Interviewer: The target is an Hpt domain-containing protein from Emcibacter; the sequence may be just one domain of it: MHHNSKKLDTDQLEQMLGGVNKTQVAPIVEELFRDFSERRAILAAAIQDRDYKSCRIQAHSLKSLSQTFGFEALNQLARKLEEACRNNDDRDIEQIAQGVFDLMGASKEALTLYLAEKGR
The starting binder is a nanobody of 119 residues: QVQLAETGGGLVQPGGARTLSCAASESIRRFSSMGWYRQAPGKPRELVAEIFPMDVTIYGDSLKGRFTISRDNAANTVNLQMNNLAPEDTALYYCNARLSTLTGSRDYWGQGTQVTVSS

Computed backbone of the complex, before any changes:
């Protein structure tokens, strides 16, 4: 089964930002990127240590953040990572996590480009 | 060194269908993603489709649901099914694969295969 997903759902993003002053957008994005960097580091260590409880916790958090910001593809892959961690599927976990890291980067870039295009 | 080989291009009539295939010199399960991009003359390269682990897929906005990306692990290929082709789909189609580790990533590209939809 194939899931068609966007790197950034701009309708969802604009709904989340609704009414936010232009000067407030940059602090929100900066906090998100800092949180992404911290979660990436925790997730990478958890994978190296085979700490799948910590991995599952990070995947759950990424799922929530992704839904909020409209990162549909990241949200779907984070759901798969959470499921794999719950099932202790070692091989799947590492492969899925590599894709999650790629999508975290791609989602940040899509957001940055979109906001630049909109003058924000 | 990873090598990617595209096949399936050629001339096609409007409304027709075509499957592109990308074979990799290494197991496709090693890549964090694979995908198809295209470039028409005078236009920038654009995303057609990407496939991630567990078959999470992303499609370019301009495709109107006519294209499907899939993975064939037995054949070690990533395929692009294109339906209802139109002249605007005429382009050089490239396979991409990304190999990511915890410390970095690399992109690999094929040489491309031409799809030409007659006007």
């Amino acid at each position: 089964m194939h899931h068609n997903s966007k790197k950034l759902d701009t309708d969802q993003l604009e709904q989340m930002l609704g009414g936010v002053n232009k000067t407030q957008v940059a602090p929100i994005v900066e906090e998100l990127f800092r949180d992404f960097s911290e979660r990436r580091a925790i997730l990478a260590a958890a994978i190296q240590d085979r700490d799948y409880k910590s991995c599952r916790i990070q995947a759950h958090s990424l799922k929530s953040l992704s839904q909020t910001f409209g990162f549909e593809a990241l949200n779907q892959l984070a759901r798969k990572l959470e499921e794999a961690c719950r099932n202790n599927d070692d091989r799947d976990i590492e492969q899925i996590a590599q894709g999650v890291f790629d999508l975290m980067g791609a989602s940040k870039e899509a957001l940055t480009l979109y906001l630049a295009e909109k003058g924000r | 060194q990873v090598q990617l080989a595209e096949t399936g291009g050629g001339l096609v009539q409007p409304g027709g269908a075509r499957t592109l295939s990308c074979a990799a010199s290494e197991s496709i399960r090693r890549f964090s993603s694979m995908g198809w991009y295209r470039q028409a003359p005078g236009k920038p390269r654009e995303l057609v489709a990407e496939i991630f682990p567990m078959d999470v897929t992303i499609y370019g906005d301009s495709l109107k649901g006519r294209f499907t990306i899939s993975r064939d692990n037995a054949a070690n290929t990533v395929n692009l099914q294109m339906n209802n082709l139109a002249p605007e789909d005429t382009a050089l189609y490239y396979c991409n694969a990304r190999l990511s580790t915890l410390t970095g990533s690399r992109d690999y590209w094929g040489q491309g295969t031409q799809v030409t939809v007659s006007s």
Where on the target does it sit, and how firmly is any of this known?

Designer: Nothing here was tested at the bench: every structure and every binding effect is a prediction. Residues are numbered sequentially along each chain. The modelled site combines the target's N-terminal loop, around His2 to Lys7, with helical surfaces. Leu77, Ala73 and Leu103 offer greasy contacts, while Gln95, Gln98 and Asp102 offer polar ones. The binder's CDR2 spans the loop and the Leu77 area, CDR1 sits near Gln95 and Gln98, and CDR3 reaches Ala44, Phe101 and Asp102.

Interviewer: Take CDR2 first. Should Tyr59 to Gln be considered a gain-of-binding variant?

Designer: In the parent, Tyr59 rests against the target's Asn4. The answer is no: predicted binding is neutral, and the parent stays. Gln59 still rests against Asn4. Nearby, binder Thr57 gains a hydrogen bond to Asn4, while binder Glu50 loses its salt bridge with the target's Lys7. Asn4 is polar, so it probably tolerates either side chain.

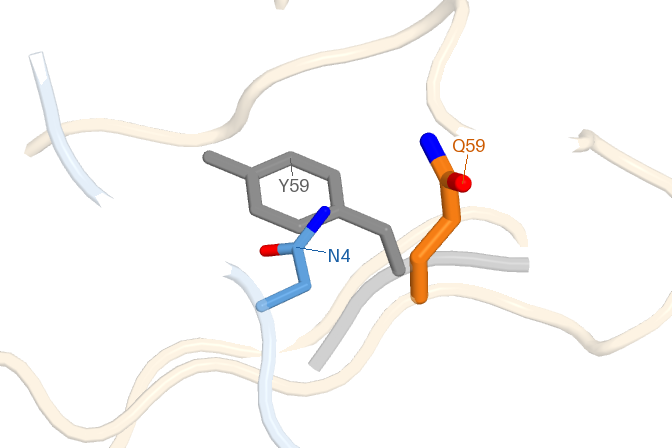
Tyr59 to Gln beside target Asn4, with the old side chain gray, the new one orange and the target blue. These views use one predicted model apiece and draw its polar contacts as dashes; some don't hold up in repeat predictions, and the text doesn't count them.

Interviewer: Does Pro53 to Leu, also in CDR2, leave binding unchanged?

Designer: Pro53 lies against the target's Gln95 and Ile96. Yes, binding is predicted to be unchanged, so Pro53 is kept. Leu53 holds both contacts and adds Asp92, but Glu50 loses its salt bridge with Lys7 and the backbone of binder Arg29 loses its hydrogen bond to Gln95. The extra bulk may simply be offset by those losses.

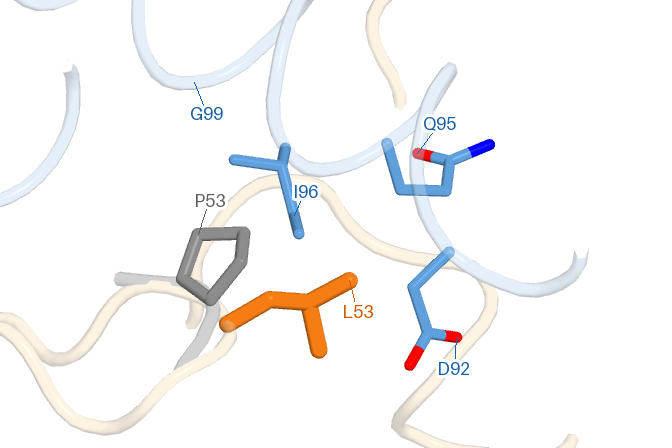
Pro53 to Leu, with target Asp92, Gln95, Ile96 and Gly99.

Interviewer: I'm planning to introduce Leu102 to Phe in CDR3. What happens to binding?

Designer: Leu102 sits among the target's Ala44, Gln48 and Phe101. Predicted binding stays put, and the parent is retained. Phe102 keeps Ala44 and Phe101 and trades Gln48 for Ile47. Both side chains are large and hydrophobic, which likely explains why the swap is tolerated.

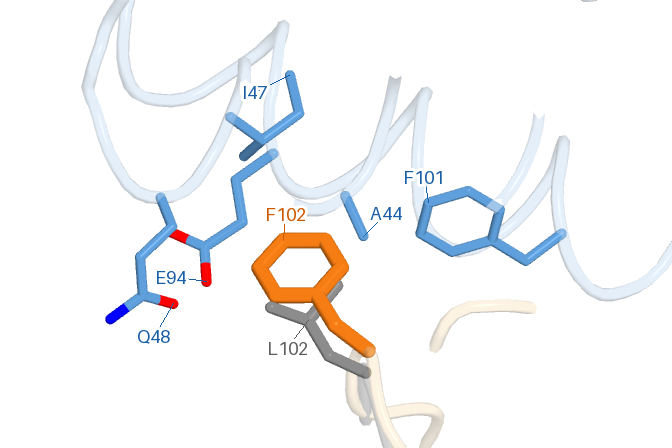
Leu102 to Phe, with target Ala44, Ile47, Gln48, Glu94 and Phe101.

Interviewer: Now a pair: Tyr59 to Glu with Ser100 to Ala. Should it be considered a gain-of-binding variant?

Designer: Tyr59 touches Asn4, and Ser100, in CDR3, hydrogen-bonds to the target's Asp102. No, the pair is predicted to lose binding, by a large margin, and neither change is kept. The model gives no trustworthy placement, so new contacts can't be read. Alanine cannot replace serine's side-chain hydrogen bond, which may contribute, but the two effects aren't separated.

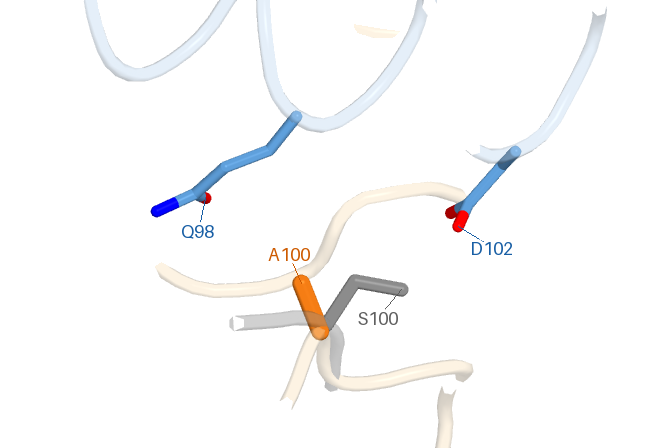
Ser100 to Ala, laid onto the parent's pose, with target Gln98 and Asp102.

Interviewer: Does Ile58 to Ser, in CDR2, leave binding unchanged?

Designer: Ile58 nestles against the target's Ser5, Lys7 and Ala73. No, predicted binding goes down sharply, and Ile58 stays. The variant has no reliable modelled pose. Serine is smaller and polar, so the likely cost is lost hydrophobic contact.

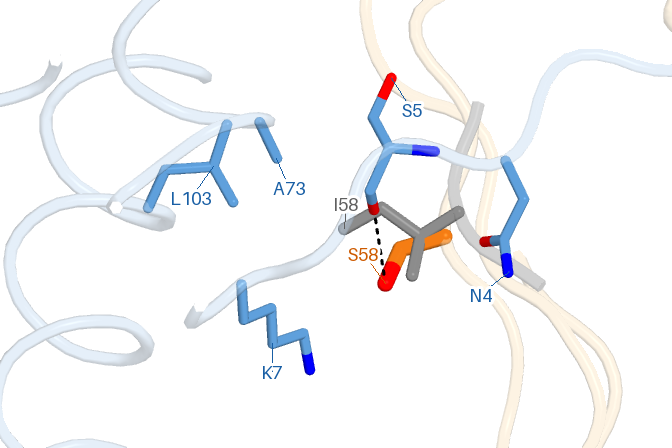
Ile58 to Ser, with target Asn4, Ser5, Lys7, Ala73 and Leu103.

Interviewer: Moving to CDR1, I'm planning to introduce Ser32 to Thr. What happens to binding?

Designer: Ser32 touches the target's Gln98 and hydrogen-bonds to Asp102. Binding is predicted to increase, so Thr32 is carried forward into a new parent. Thr32 keeps Gln98 but drops the bond to Asp102. The backbone of binder Phe31 gains a hydrogen bond to Gln95, and the Glu50 to Lys7 salt bridge disappears. These mixed exchanges don't clearly explain the gain.

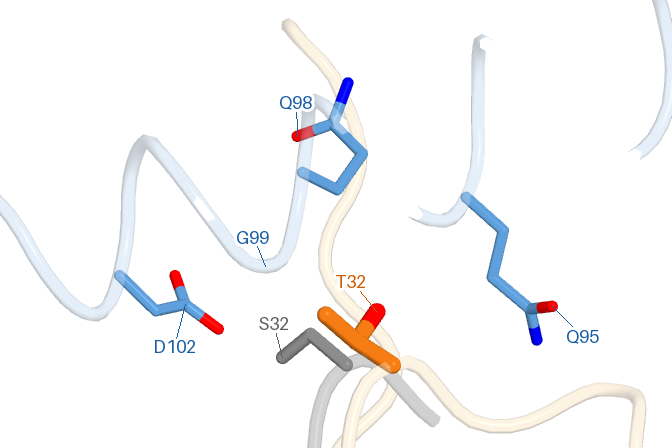
Ser32 to Thr, with target Gln95, Gln98, Gly99 and Asp102.

Interviewer: On that parent, should Val56 to Trp with Thr57 to Gln be considered a gain-of-binding variant?

Designer: Val56 packs among the target's Ala73, Gln76 and Leu77. Thr57's side chain hydrogen-bonds to the backbone of His3, and its own backbone pairs with that of Ser5. No, the pair is predicted to lose binding heavily, and the parent stands. No placement is dependable. Tryptophan is far larger than valine and may not fit, but the pair can't assign blame to either change.

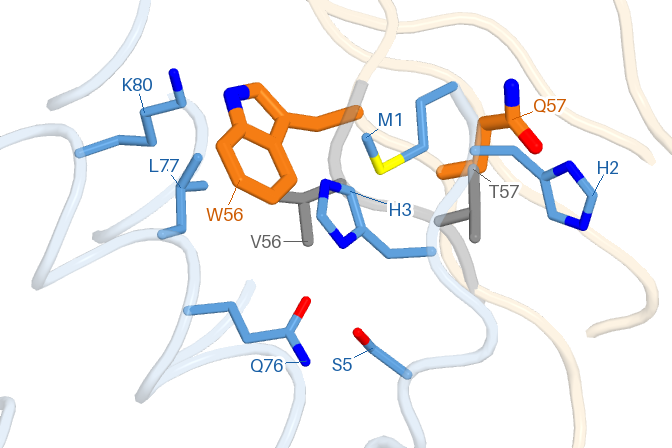
Val56 to Trp and Thr57 to Gln, with target Met1, His2, His3, Ser5, Gln76, Leu77 and Lys80.

Interviewer: Does Ile58 to Asp, together with Thr101 to Tyr in CDR3, leave binding unchanged?

Designer: In this parent Ile58 leans on Lys7, while Thr101 makes only marginal contact with Gln98. No, predicted binding drops steeply, and both original residues remain. The interface can't be modelled with confidence, so no pairing between Asp58 and Lys7 can be claimed. Replacing a hydrophobic side chain with a charged one may hurt, though Tyr101 could share the blame.

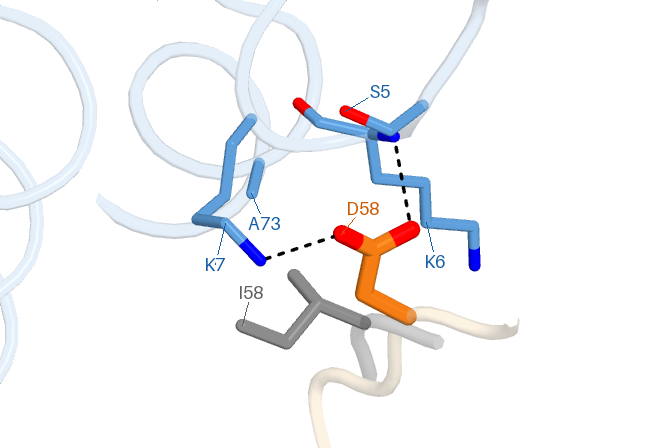
Ile58 to Asp, with target Ser5, Lys6, Lys7 and Ala73.

Interviewer: I'm planning to introduce Pro53 to Thr. What happens to binding?

Designer: Pro53 still lies against Gln95 and Ile96. Predicted binding decreases, so proline is kept in this parent. Thr53 touches the same two residues, and the backbone of binder Arg30 even gains a hydrogen bond to Gln95. The contacts don't account for the decline.

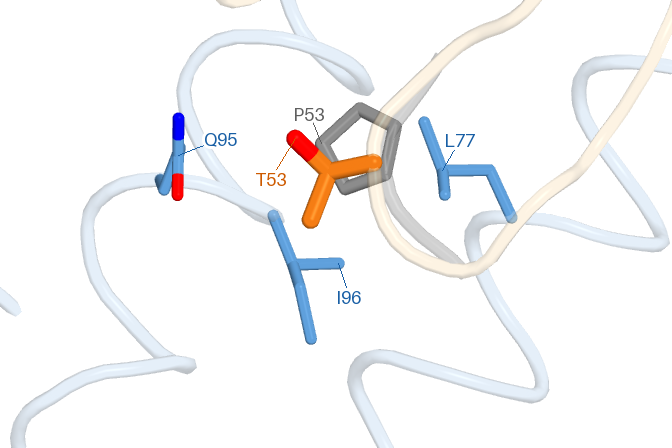
Pro53 to Thr in the parent carrying Thr32, with target Leu77, Gln95 and Ile96.

Interviewer: Should Phe52 to Thr, its neighbor in CDR2, be considered a gain-of-binding variant?

Designer: Phe52 packs against the target's Leu77 and Leu103. No, it is predicted to lose binding by a wide margin, and Phe52 remains. The modelled pose is too uncertain to interpret. Threonine is smaller and more polar than phenylalanine, a poor match for two leucines.

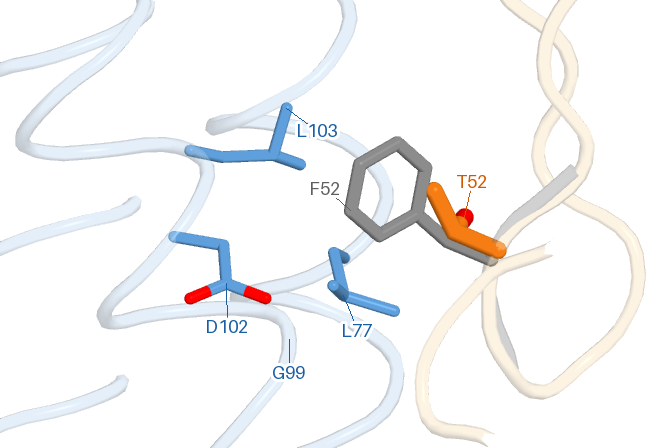
Phe52 to Thr, with target Leu77, Gly99, Asp102 and Leu103.

Interviewer: Does Phe31 to Gly, in CDR1, leave binding unchanged?

Designer: Phe31's listed contact is a hydrogen bond from its backbone to Gln95. No, predicted binding goes down dramatically, and the parent is unchanged. There is no credible pose to inspect. Glycine also has a backbone, so that contact alone doesn't explain the loss; removing the whole aromatic side chain may matter in some other way.

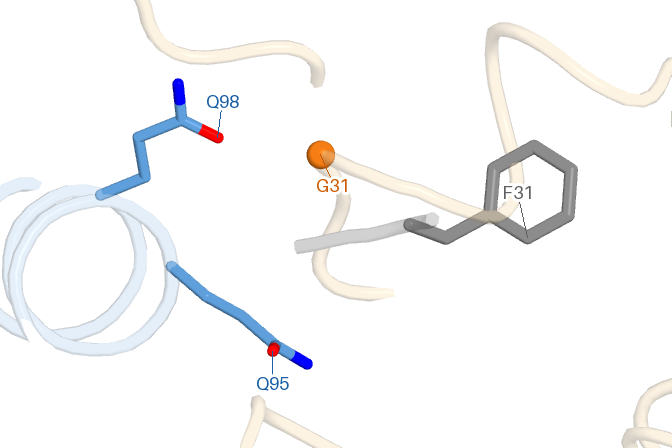
Phe31 to Gly, with target Gln95 and Gln98.

Interviewer: I'm planning to introduce Val56 to His. What happens to binding?

Designer: Val56 sits against Ala73, Gln76 and Leu77. Binding is predicted to decrease greatly, so valine stays. The model can't place this variant reliably. Histidine is larger and more polar, which probably suits the Ala73 and Leu77 surface less well.

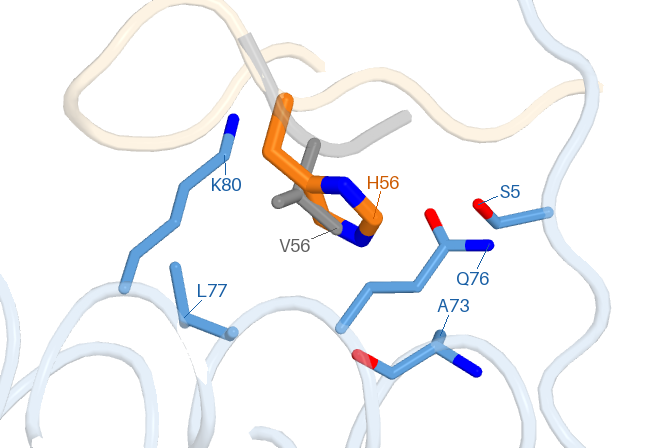
Val56 to His, with target Ser5, Ala73, Gln76, Leu77 and Lys80.

Interviewer: Another pair: Phe52 to Leu and Leu102 to Ile. Should it be considered a gain-of-binding variant?

Designer: Phe52 covers Leu77 and Leu103; Leu102 covers Ala44, Gln48 and Phe101. No, the pair is predicted to lose binding, and neither change is adopted. Leu52 keeps only Leu103, and Ile102 retains just a faint contact with Gln98. Glu50 regains its salt bridge with Lys7. Reduced hydrophobic contact likely outweighs that, but the two changes remain entangled.

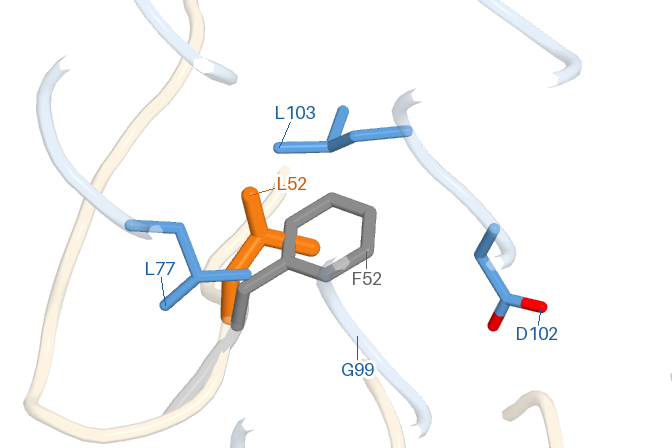
Phe52 to Leu, with target Leu77, Gly99, Asp102 and Leu103.

Interviewer: Does Arg98 to Tyr, in CDR3, leave binding unchanged?

Designer: Arg98 only grazes Asp102 in this parent. No, predicted binding falls severely, and arginine is kept. No confident new contacts emerge. Tyrosine lacks arginine's positive charge, which may be useful beside the acidic Asp102.

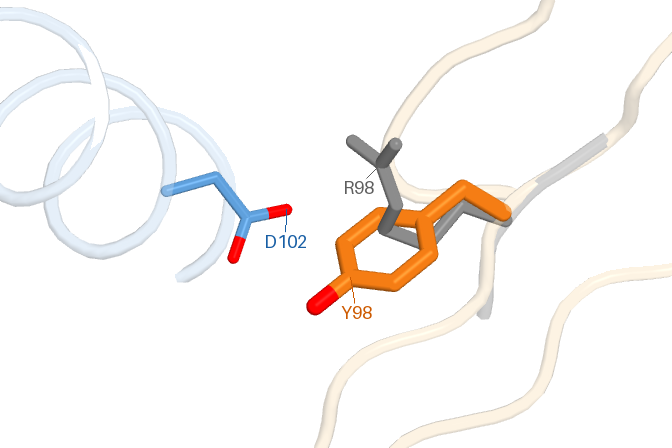
Arg98 to Tyr, laid onto the parent's pose, with target Asp102.

Interviewer: Back in CDR2, I'm planning to introduce Met54 to Gly with Tyr59 to Thr. What happens to binding?

Designer: Met54 packs on the target's Lys80 and Ile96, and Tyr59 on Asn4. Predicted binding increases, so both changes join Thr32 in the new parent. Gly54 has only slight contact with Lys80, while Thr59's backbone hydrogen-bonds to Asn4. Smaller side chains may suit one or both positions, but neither can take the credit alone.

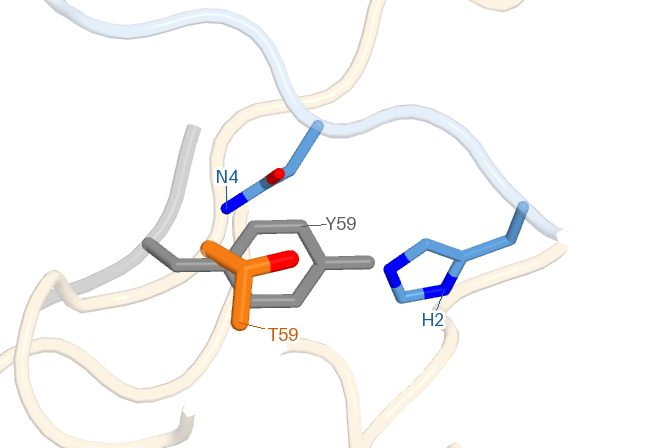
Tyr59 to Thr, with target His2 and Asn4.

Interviewer: Should Pro53 to Thr be considered a gain-of-binding variant on this new parent?

Designer: Pro53 again touches Gln95 and Ile96. Yes, it is now predicted to gain binding, and Thr53 is carried forward. It touches Asp92 and Gln95. Binder Thr32 gains hydrogen bonds to Gln95 through both its backbone and its side chain, while Arg29's backbone loses one. Threonine's polarity may suit Asp92 and Gln95, but the earlier decline shows that this depends on the surrounding residues.

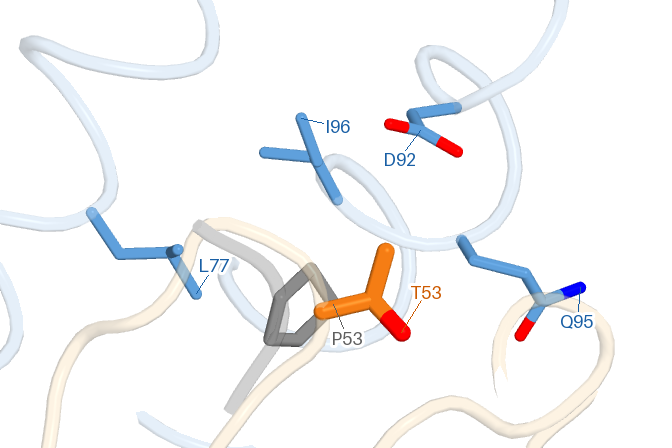
Pro53 to Thr in the parent carrying Thr32, Gly54 and Thr59, with target Leu77, Asp92, Gln95 and Ile96.

Interviewer: Does Thr32 to Ala leave binding unchanged?

Designer: Thr32 now has those two hydrogen bonds to Gln95 and packs on Gln98. No, predicted binding goes down, and threonine stays. Ala32 keeps only Gln98, and binder Arg98 loses a salt bridge with Asp102. Alanine has no hydroxyl, so the side-chain hydrogen bond cannot form, a likely part of the cost.

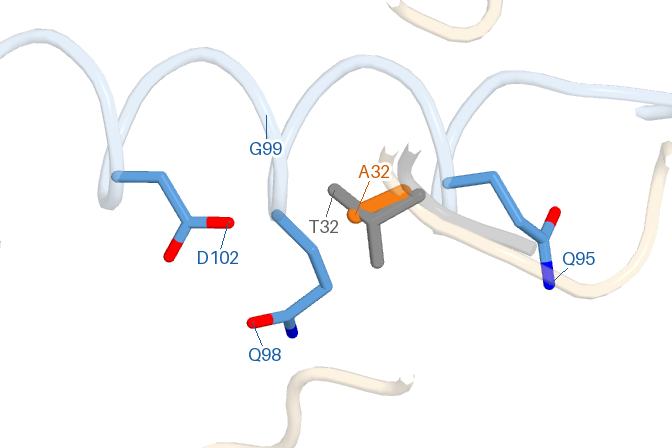
Thr32 to Ala, with target Gln95, Gln98, Gly99 and Asp102.

Interviewer: I'm planning to introduce Asp55 to His in CDR2. What happens to binding?

Designer: Asp55 rests against the target's His2. Binding is predicted to decrease, so Asp55 stays. His55 touches His2 too, so the contact list doesn't separate them. Losing the negative charge beside a histidine may be unfavorable.

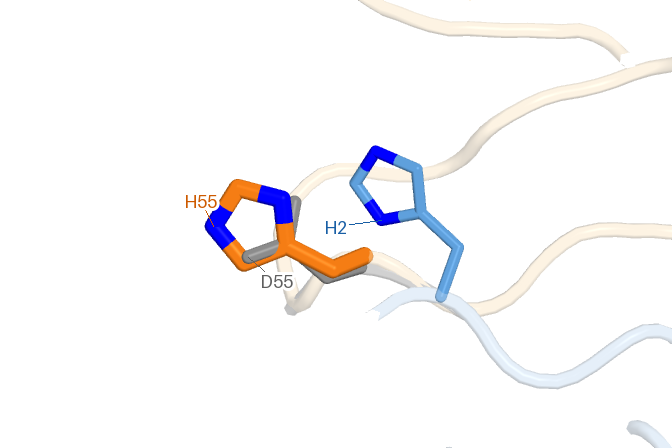
Asp55 to His, with target His2.

Interviewer: Which design comes out best overall?

Designer: The parent carrying Ser32 to Thr, Pro53 to Thr, Met54 to Gly and Tyr59 to Thr. It is predicted to bind far better than the starting design, with a confident modelled interface. Its sequence is: QVQLAETGGGLVQPGGARTLSCAASESIRRFTSMGWYRQAPGKPRELVAEIFTGDVTITGDSLKGRFTISRDNAANTVNLQMNNLAPEDTALYYCNARLSTLTGSRDYWGQGTQVTVSS

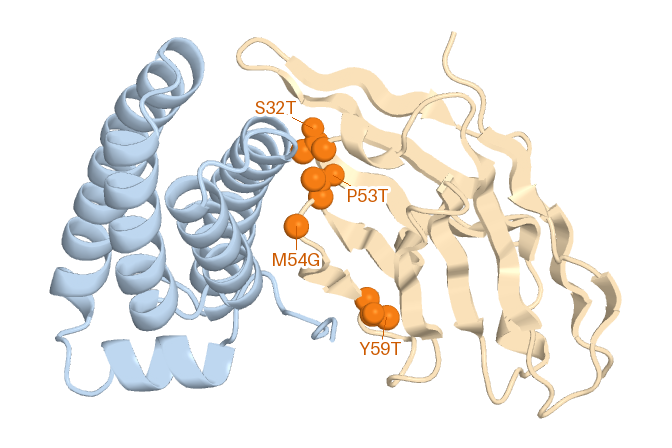
The whole final complex, with the target pale blue, the binder pale orange and the side chains that differ from the start shown as orange spheres.

Interviewer: So what does this target want from a binder?

Designer: The predictions favor a hydrophobic core in CDR2. Phe52 faces Leu77 and Leu103, and threonine fails there. Val56 suits Ala73 and Leu77; histidine fails, as does tryptophan in a pair. Ile58 serves Ala73 and Lys7; serine fails, as does aspartate in a pair.

In CDR3, position 102 wants a large hydrophobic side chain: leucine and phenylalanine look equivalent, while isoleucine was seen only in a losing pair. Arg98 is favored over tyrosine near Asp102. Ser100 also bonds to Asp102, but its alanine change was never isolated.

In CDR1, threonine is favored at position 32 over both serine and alanine, and Phe31 should not become glycine. At the edge of CDR2, Asp55 is preferred to histidine beside His2. Position 59 accepts glutamine, and its threonine arrived together with Gly54, so their shares are unknown. Position 53 depends on context: threonine loses in one parent and wins in another.

Finally, avoid judging a change by a single contact. The Glu50 to Lys7 salt bridge is absent from several neutral or improved variants and returns in a weaker one.